# Fitting a nanobody to a RelE/StbE toxin

A phenylalanine on a β-strand sits beside the hydrophobic side chains of neighbouring helices, with charged residues around the edge. This is our site on the target, a bacterial RelE/StbE family mRNA interferase toxin from a type II toxin-antitoxin system. The binder is a 121-residue nanobody (VHH). All structures and binding effects here are computed rather than measured, so they may be mistaken.

Target sequence: MIYSVKFTHQAEEDIVRLDKPIAQHVSNKIDWLSQSIEYITPFPFGDKYKGKYKLRVGDWRVIYSFEHTTQIITVYAVRHRSEVYKI

Starting nanobody: QVQLQESGGGLVQPGGSLRLSCAASGRLPNVLSGSWFRQAPGKEREFVAVARVVDGETFYADSVQGRFTVSRDDAKNTVYLQMNSLKPEDTAVYYCAILQQLSTSRFTVYWGQGTQVTVSA

Predicted structure:
């Protein structure tokens, strides 16, 4: 089962700002996530971002949540690993 | 291959107005947003404005809020930027970008080549 991916405004803005090779890598990893989410253990953000998870893409992190019943992944942000806790 | 081309740049006096257009060279389905960025000499590219398709929302950088208006023509896959009350600090090359959803889980971004806007007496 493949999850559908939706983006918040902040995620869209983050994506547009990425260098093209990085944006392509992020897109590929999100595609992988959409096919794999039911079979992996997502890495939560802990208390600060309750209900959010991170996906590593090189030096970047994709901040997302998912809903099993609707099969939707929501991407909230794409940030450099040095900036991920500022969200 | 789809290409974006900006137009409408030029030289204007402070307080003047310009309207930028960004047109795609071909079919561009499933657009998520159209946005404008700018880059002044010696500076990093900065966000100016975005028009989202899904909810029709617009967002602006603080420096242009109230002076610039971004819009889209869905039928023409064209993004516009109306720039009013122009100031010398608005001088930059203006780039449009279109975020496209390629599938339920994939996306890509297209960038234009840029159009020069110069605001000087």
């Amino acid at each position: 089962m493949i999850y559908s991916v939706k983006f918040t405004h902040q995620a869209e803005e983050d994506i547009v700002r990425l260098d093209k090779p990085i944006a392509q890598h992020v897109s590929n990893k999100i595609d992988w996530l959409s096919q794999s989410i039911e079979y992996i253990t997502p890495f939560p953000f802990g208390d600060k971002y309750k209900g959010k998870y991170k996906l590593r893409v090189g030096d970047w992190r994709v901040i997302y949540s998912f809903e099993h019943t609707t099969q939707i992944i929501t991407v909230y942000a794409v940030r450099h690993r040095s900036e991920v806790y500022k969200i | 291959q789809v290409q974006l081309q900006e137009s409408g740049g030029g030289l204007v006096q402070p307080g003047g107005s310009l309207r930028l257009s960004c047109a795609a060279s071909g079919r561009l389905p499933n657009v998520l947003s159209g946005s404008w960025f700018r880059q002044a000499p010696g500076k990093e590219r900065e966000f100016v404005a975005v028009a989202r398709v899904v909810d029709g929302e617009t967002f602006y950088a603080d420096s242009v809020q109230g002076r610039f208006t971004v819009s889209r023509d869905d039928a023409k896959n064209t993004v516009y930027l109306q720039m009013n009350s122009l100031k010398p600090e608005d001088t930059a090359v203006y780039y449009c970008a279109i975020l496209q959803q390629l599938s339920t889980s994939r996306f890509t971004v297209y960038w234009g080549q840029g159009t020069q806007v110069t605001v000087s007496a």

Numbering runs sequentially along each chain, without an antibody scheme. Target residues are always identified as such, and all others belong to the nanobody.

At the start, F107 in CDR3 nestles among target F7, I15, V26 and S27. From the same loop, T104 pairs backbones with target V5, while S105 and R106 meet target D31. CDR1 touches target F7, CDR2 reaches target H9 and E12, and framework residues F37 and W111 cover target V16. Each mutant is compared with the working design, the best one so far.

## 1. L32→I, L99→V and F107→W

What happens when three hydrophobic residues change shape together, through L32→I in CDR1 and L99→V and F107→W in CDR3?

Result: The predicted effect is strongly negative. Beforehand, L32 rests on target F7, L99 on target E12, and F107 between the strand and helices. The mutant cannot be placed reliably on the toxin. Tryptophan may be too bulky, but no single edit can be blamed, and all three are dropped.

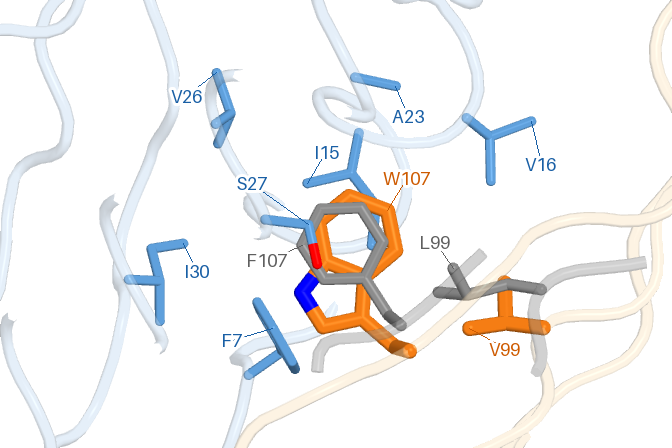
F107→W and L99→V are shown near target F7, I15, V16 and V26, with old side chains gray, new ones orange and target residues blue. These views use one predicted model apiece and draw its polar contacts as dashes; the text goes by what most predictions agree on, which may be fewer bonds.

## 2. S33→G, L99→E and S105→G

How does the design respond to S33→G in CDR1, with L99→E and S105→G in CDR3?

Result: This mutant has a large negative predicted effect and is discarded. S33 only grazes target E12, L99 lies against it, and S105 hydrogen-bonds to target D31. No dependable pose survives the edits. Repulsion between glutamates, a missing hydroxyl and looser loops could each contribute.

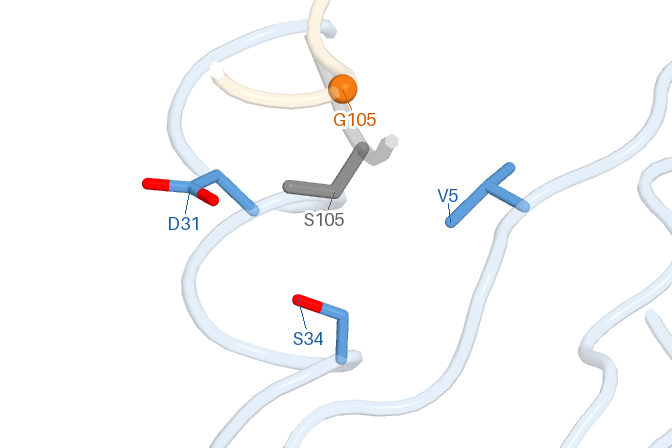
S105→G is overlaid on the earlier pose, near target V5, D31 and S34.

## 3. S33→T, R52→F and T104→S

What about one edit in each loop: S33→T in CDR1, R52→F in CDR2 and T104→S in CDR3?

Result: The predicted effect is positive, and all three enter the working design. R52's salt bridge to target E12 and hydrogen bond to the target F7 backbone give way to a ring lying across target H9, E12 and E13. T33 now packs against target E12. S104 keeps the backbone pairing with target V5 and adds contact with target S4.

Elsewhere, L32 reaches target E12, D55 hydrogen-bonds to target H9, and E57 leans on that histidine, while F47, F59 and V109 lose their packing on target E13, H9 and V16, respectively. Covering this charged helix may be a good substitute for pairing with its charge, though the credit belongs to the edits jointly.

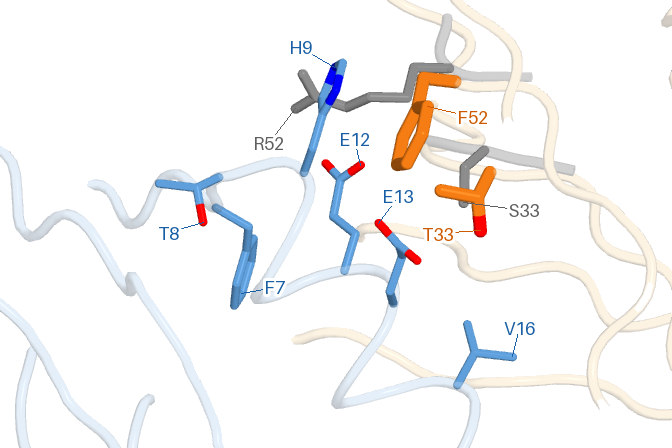
R52→F and S33→T appear beside target F7, H9, E12 and E13.

## 4. F107→Q

What follows when F107→Q exchanges an aromatic ring in CDR3 for a polar amide?

Result: A strongly negative effect is predicted, so F107 stays. Its ring contacts target F7, I15, A23, V26 and S27, whereas the mutant has no trustworthy placement. Glutamine probably fills this mostly hydrophobic hollow poorly, and burying an amide without partners is costly.

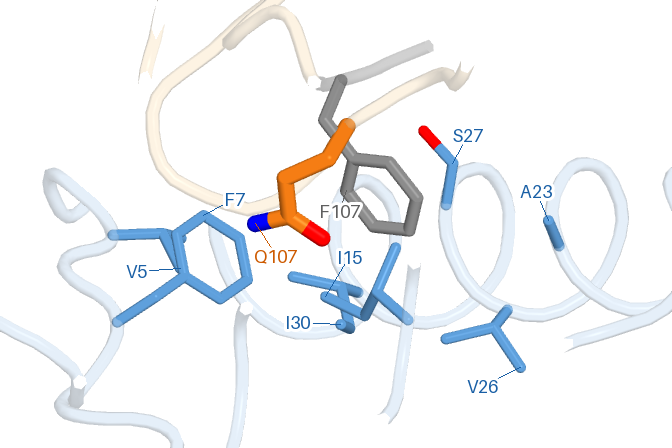
F107→Q is superimposed on the earlier pose among target F7, I15, A23, V26 and S27.

## 5. D55→Q, L99→N and S105→R

How do D55→Q in CDR2 and L99→N and S105→R in CDR3 fare together?

Result: Their predicted effect is sharply negative, and none is kept. In the working design, D55 and S105 hydrogen-bond to target H9 and D31, and L99 covers target E12 and V16. With all three replaced, the pose becomes uncertain. Arginine could in principle pair with target D31, but nearby opposite charges do not guarantee a fit.

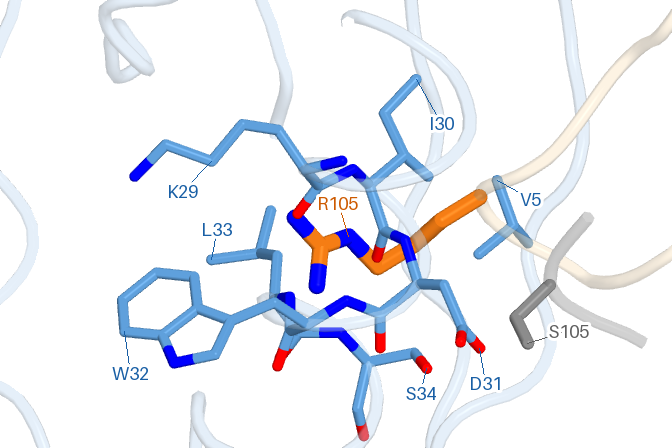
S105→R is laid onto the earlier pose near target I30, D31 and S34.

## 6. L32→V

Does it matter if L32→V trims one carbon from a CDR1 side chain?

Result: It does, with a large negative predicted effect. L32 spans target F7 and E12, while the valine mutant finds no convincing position. A shorter side chain that branches next to the backbone may lack the reach or shape needed here. Leucine remains.

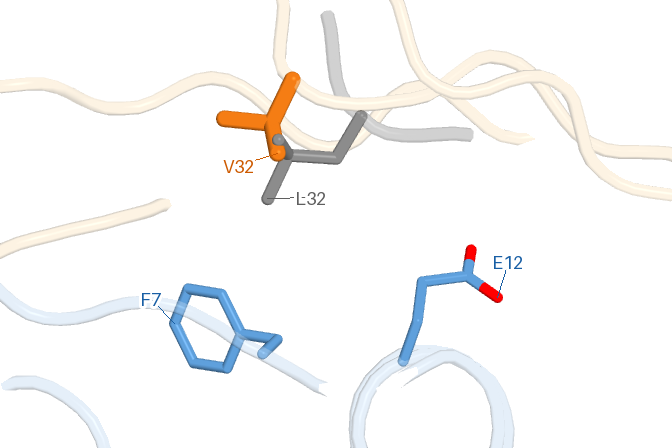
L32→V is shown with target F7 and E12.

## 7. L32→Y

And if L32→Y puts a larger, aromatic residue at that CDR1 position?

Result: The predicted effect is again strongly negative. Y32 packs against target F7 and hydrogen-bonds to its backbone, but no longer rests on target E12. The pose shifts, taking F52 off target E12 and E13 and breaking D55's bond to target H9. One local gain seems to cost CDR2 its fit, and L32 is retained.

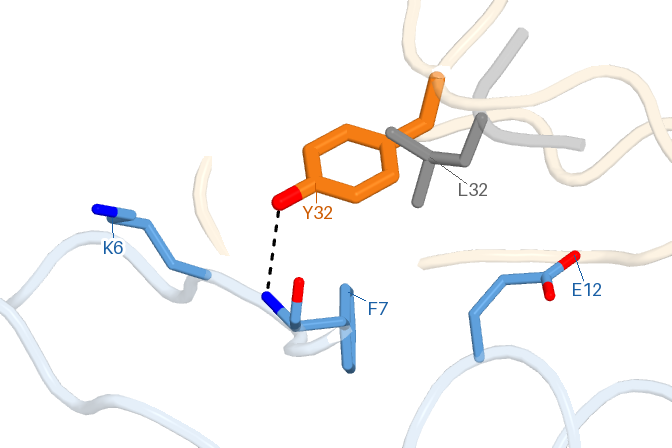
L32→Y appears next to target K6, F7 and E12.

## 8. R106→H

What does R106→H, a shorter and mostly uncharged replacement, do in CDR3?

Result: Its predicted effect is very negative, and arginine stays. R106 hydrogen-bonds to target N28 and lies against target D31, forming a salt bridge. The mutant yields no reliable complex, plausibly because histidine lacks arginine's reach and steady positive charge.

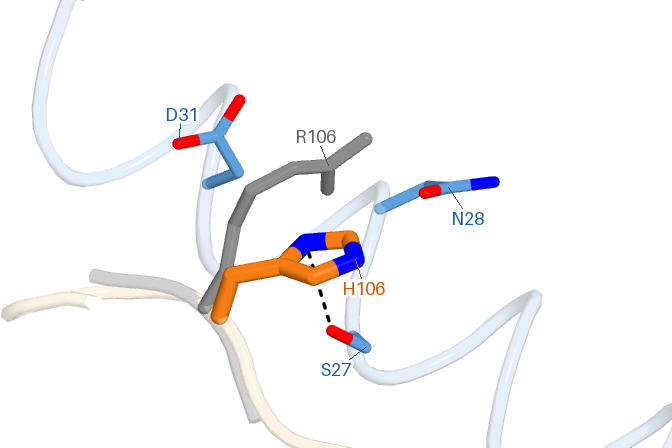
R106→H is drawn with target S27, N28 and D31.

## 9. V109→T

What comes of V109→T, which swaps a methyl for a hydroxyl late in CDR3?

Result: The edit is rejected for a large negative predicted effect. V109 only brushes target I15 and V16. T109 has no lasting contact, and the nanobody adopts a different pose. Such light contacts hardly explain the size of the change, though valine may support the loop's shape.

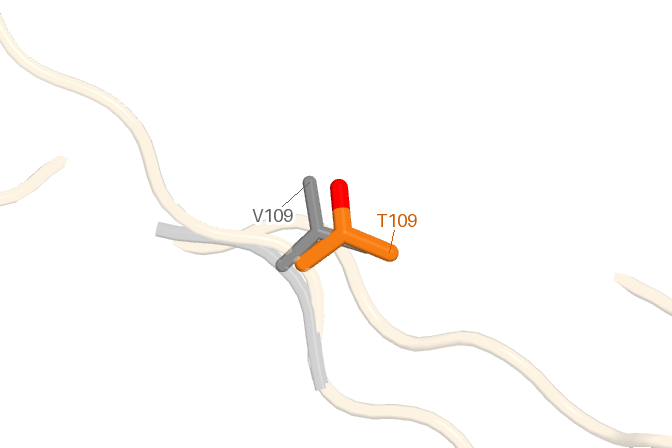
V109→T is shown with the old binder laid onto the new pose and no target residue close enough to draw.

## 10. R106→Y

How does R106→Y fare, bringing a ring and a hydroxyl to CDR3?

Result: The predicted effect comes out strongly negative, leaving R106 in place. Arginine's contacts with target N28 and D31 give way to an uncertain pose. Tyrosine, like histidine, can form hydrogen bonds, which suggests that this position also needs flexibility or positive charge.

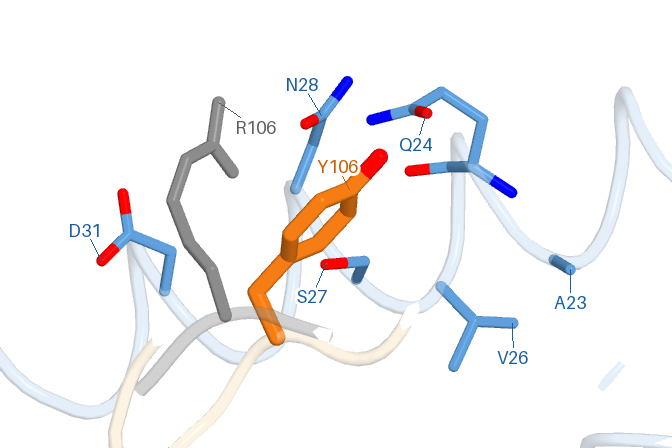
R106→Y is overlaid on the earlier pose beside target Q24, S27, N28 and D31.

## 11. E57→R

What happens when E57→R reverses a charge in CDR2?

Result: A positive effect is predicted, and R57 joins the working design. Both side chains rest against target H9, so the contacts do not explain the gain. Arginine may better complement a helix that carries the acidic target residues E12 and E13, although it forms no salt bridge.

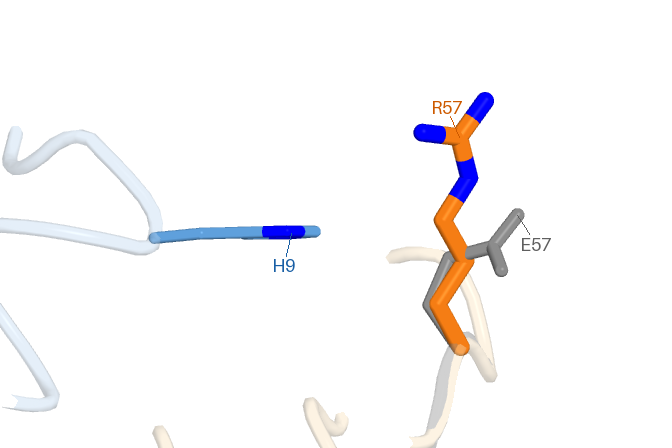
E57→R is shown beside target H9.

## 12. L28→I

Does L28→I, which moves a side-chain branch in CDR1, make a difference?

Result: The predicted effect is about neutral. Neither residue keeps contact with the toxin, consistent with a position outside the interface. The working design retains L28.

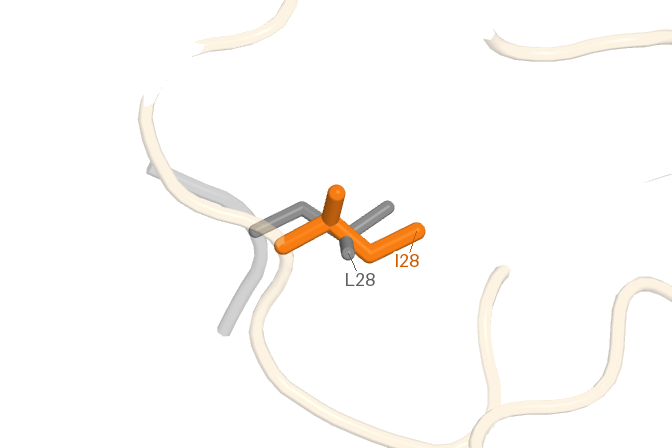
L28→I appears with no target residue near enough to draw.

## 13. Q101→M

What if Q101→M replaces a CDR3 amide with a flexible, nonpolar side chain?

Result: The predicted effect is positive, so M101 is carried forward. Q101 hydrogen-bonds to the backbone of target V5. Methionine instead lies against target F7, while L32 gives up its own contact with that ring. Hydrophobic packing from this position appears more useful than the polar bond.

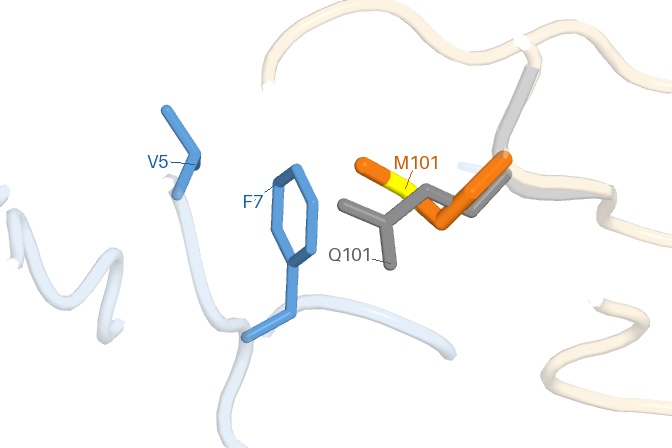
Q101→M is drawn with target V5 and F7.

## 14. M101→Y

How does the same CDR3 position take an aromatic ring, through M101→Y?

Result: Here the predicted effect is heavily negative, and M101 stays. Tyrosine keeps the contact with target F7 and also touches and hydrogen-bonds to target E12. S105 and V109 gain packing on target D31 and I15. However, T33 trades its packing on target E12 for a hydrogen bond, L32 leaves that glutamate, and F52 leaves target E13. As with L32→Y, the new contacts seem not to repay the disturbance along this helix.

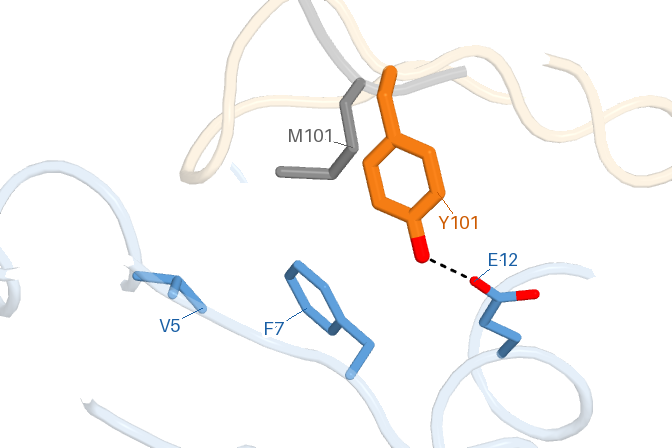
M101→Y appears among target V5, F7 and E12.

## 15. D55→G, L99→P and R106→V

What is the outcome of combining D55→G in CDR2 with L99→P and R106→V in CDR3?

Result: A large negative effect is predicted, and the mutant is set aside. The original residues touch target H9 (D55), E12 and V16 (L99), and D31 (R106). Their replacements leave no credible pose. Proline may distort the base of CDR3, but its share cannot be separated from the other edits.

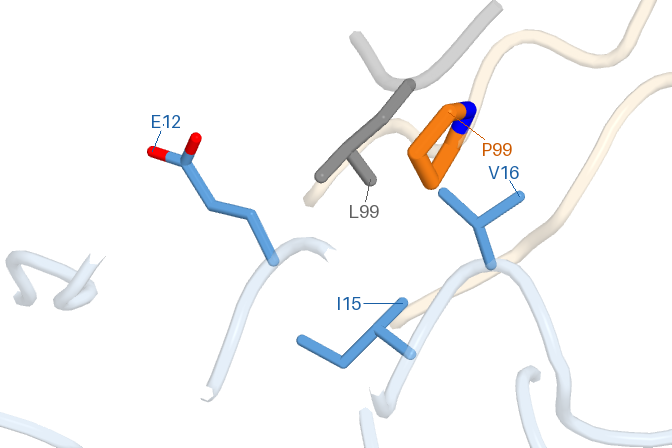
L99→P is superimposed on the earlier pose near target E12, I15 and V16.

## 16. L99→K

What does L99→K do on its own, placing a positive charge at the base of CDR3?

Result: The predicted effect is strongly negative, so leucine is kept. L99 lies across target E12 and V16, and the lysine mutant cannot be positioned with confidence. Despite the nearby glutamate, this spot seems to call for nonpolar packing, perhaps because a charge would be partly buried.

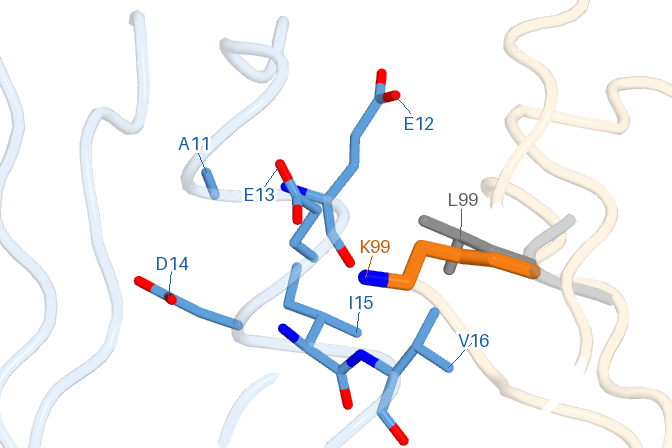
L99→K is laid onto the earlier pose beside target E12, E13, I15 and V16.

## 17. S35→N

What changes when S35→N enlarges a polar residue at the end of CDR1?

Result: Little changes, as the predicted effect is roughly neutral. S35 scarcely reaches target V16, whereas N35 packs against it. A polar amide may gain little from touching valine, and S35 remains.

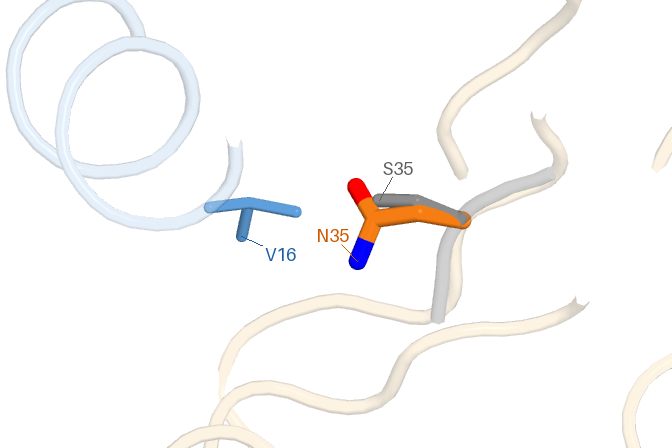
S35→N is shown next to target V16.

## The final design

The best design overall is mutant 13, which carries S33→T, R52→F, E57→R, Q101→M and T104→S. Relative to the start, the predicted effect is strongly positive, and the interface is modelled with confidence.

Final nanobody: QVQLQESGGGLVQPGGSLRLSCAASGRLPNVLTGSWFRQAPGKEREFVAVAFVVDGRTFYADSVQGRFTVSRDDAKNTVYLQMNSLKPEDTAVYYCAILQMLSSSRFTVYWGQGTQVTVSA

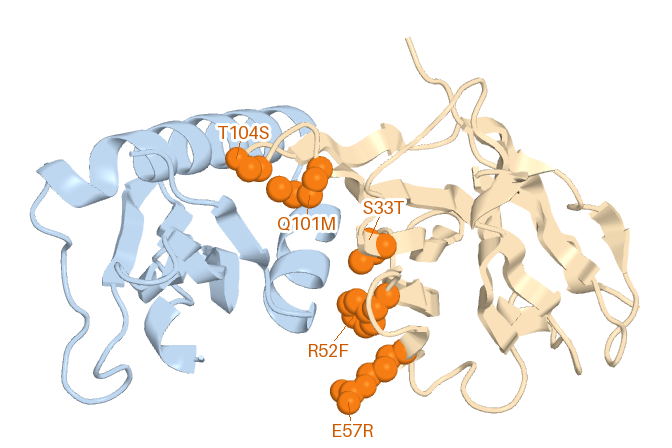
The whole final complex has the target in pale blue and the nanobody in pale orange, with side chains that differ from the start as orange spheres.

## What this target wants from a binder

The predictions favor a closely fitted hydrophobic centre. F107 occupies the hollow formed by target F7, I15, A23, V26 and S27, with flexible M101 against target F7. Leucine suits position 99, where it joins framework F37 and W111 around target V16, while F37 and F47 cover target R17.

Around target E12, they favor packing by L32, T33 and F52, though the last two are tested only together with S104. Polar residues suit the edges: D55 and R57 at target H9, and S105 and the long, cationic R106 at target D31. Position 104 pairs with target V5 through its backbone, as either serine or threonine.

The predictions disfavor glutamine at 107, lysine at 99, threonine at 109, valine at 32, and histidine or tyrosine at 106. They also argue against tyrosine at 32 or 101, where an added hydrogen bond comes with lost packing on target E12 and E13.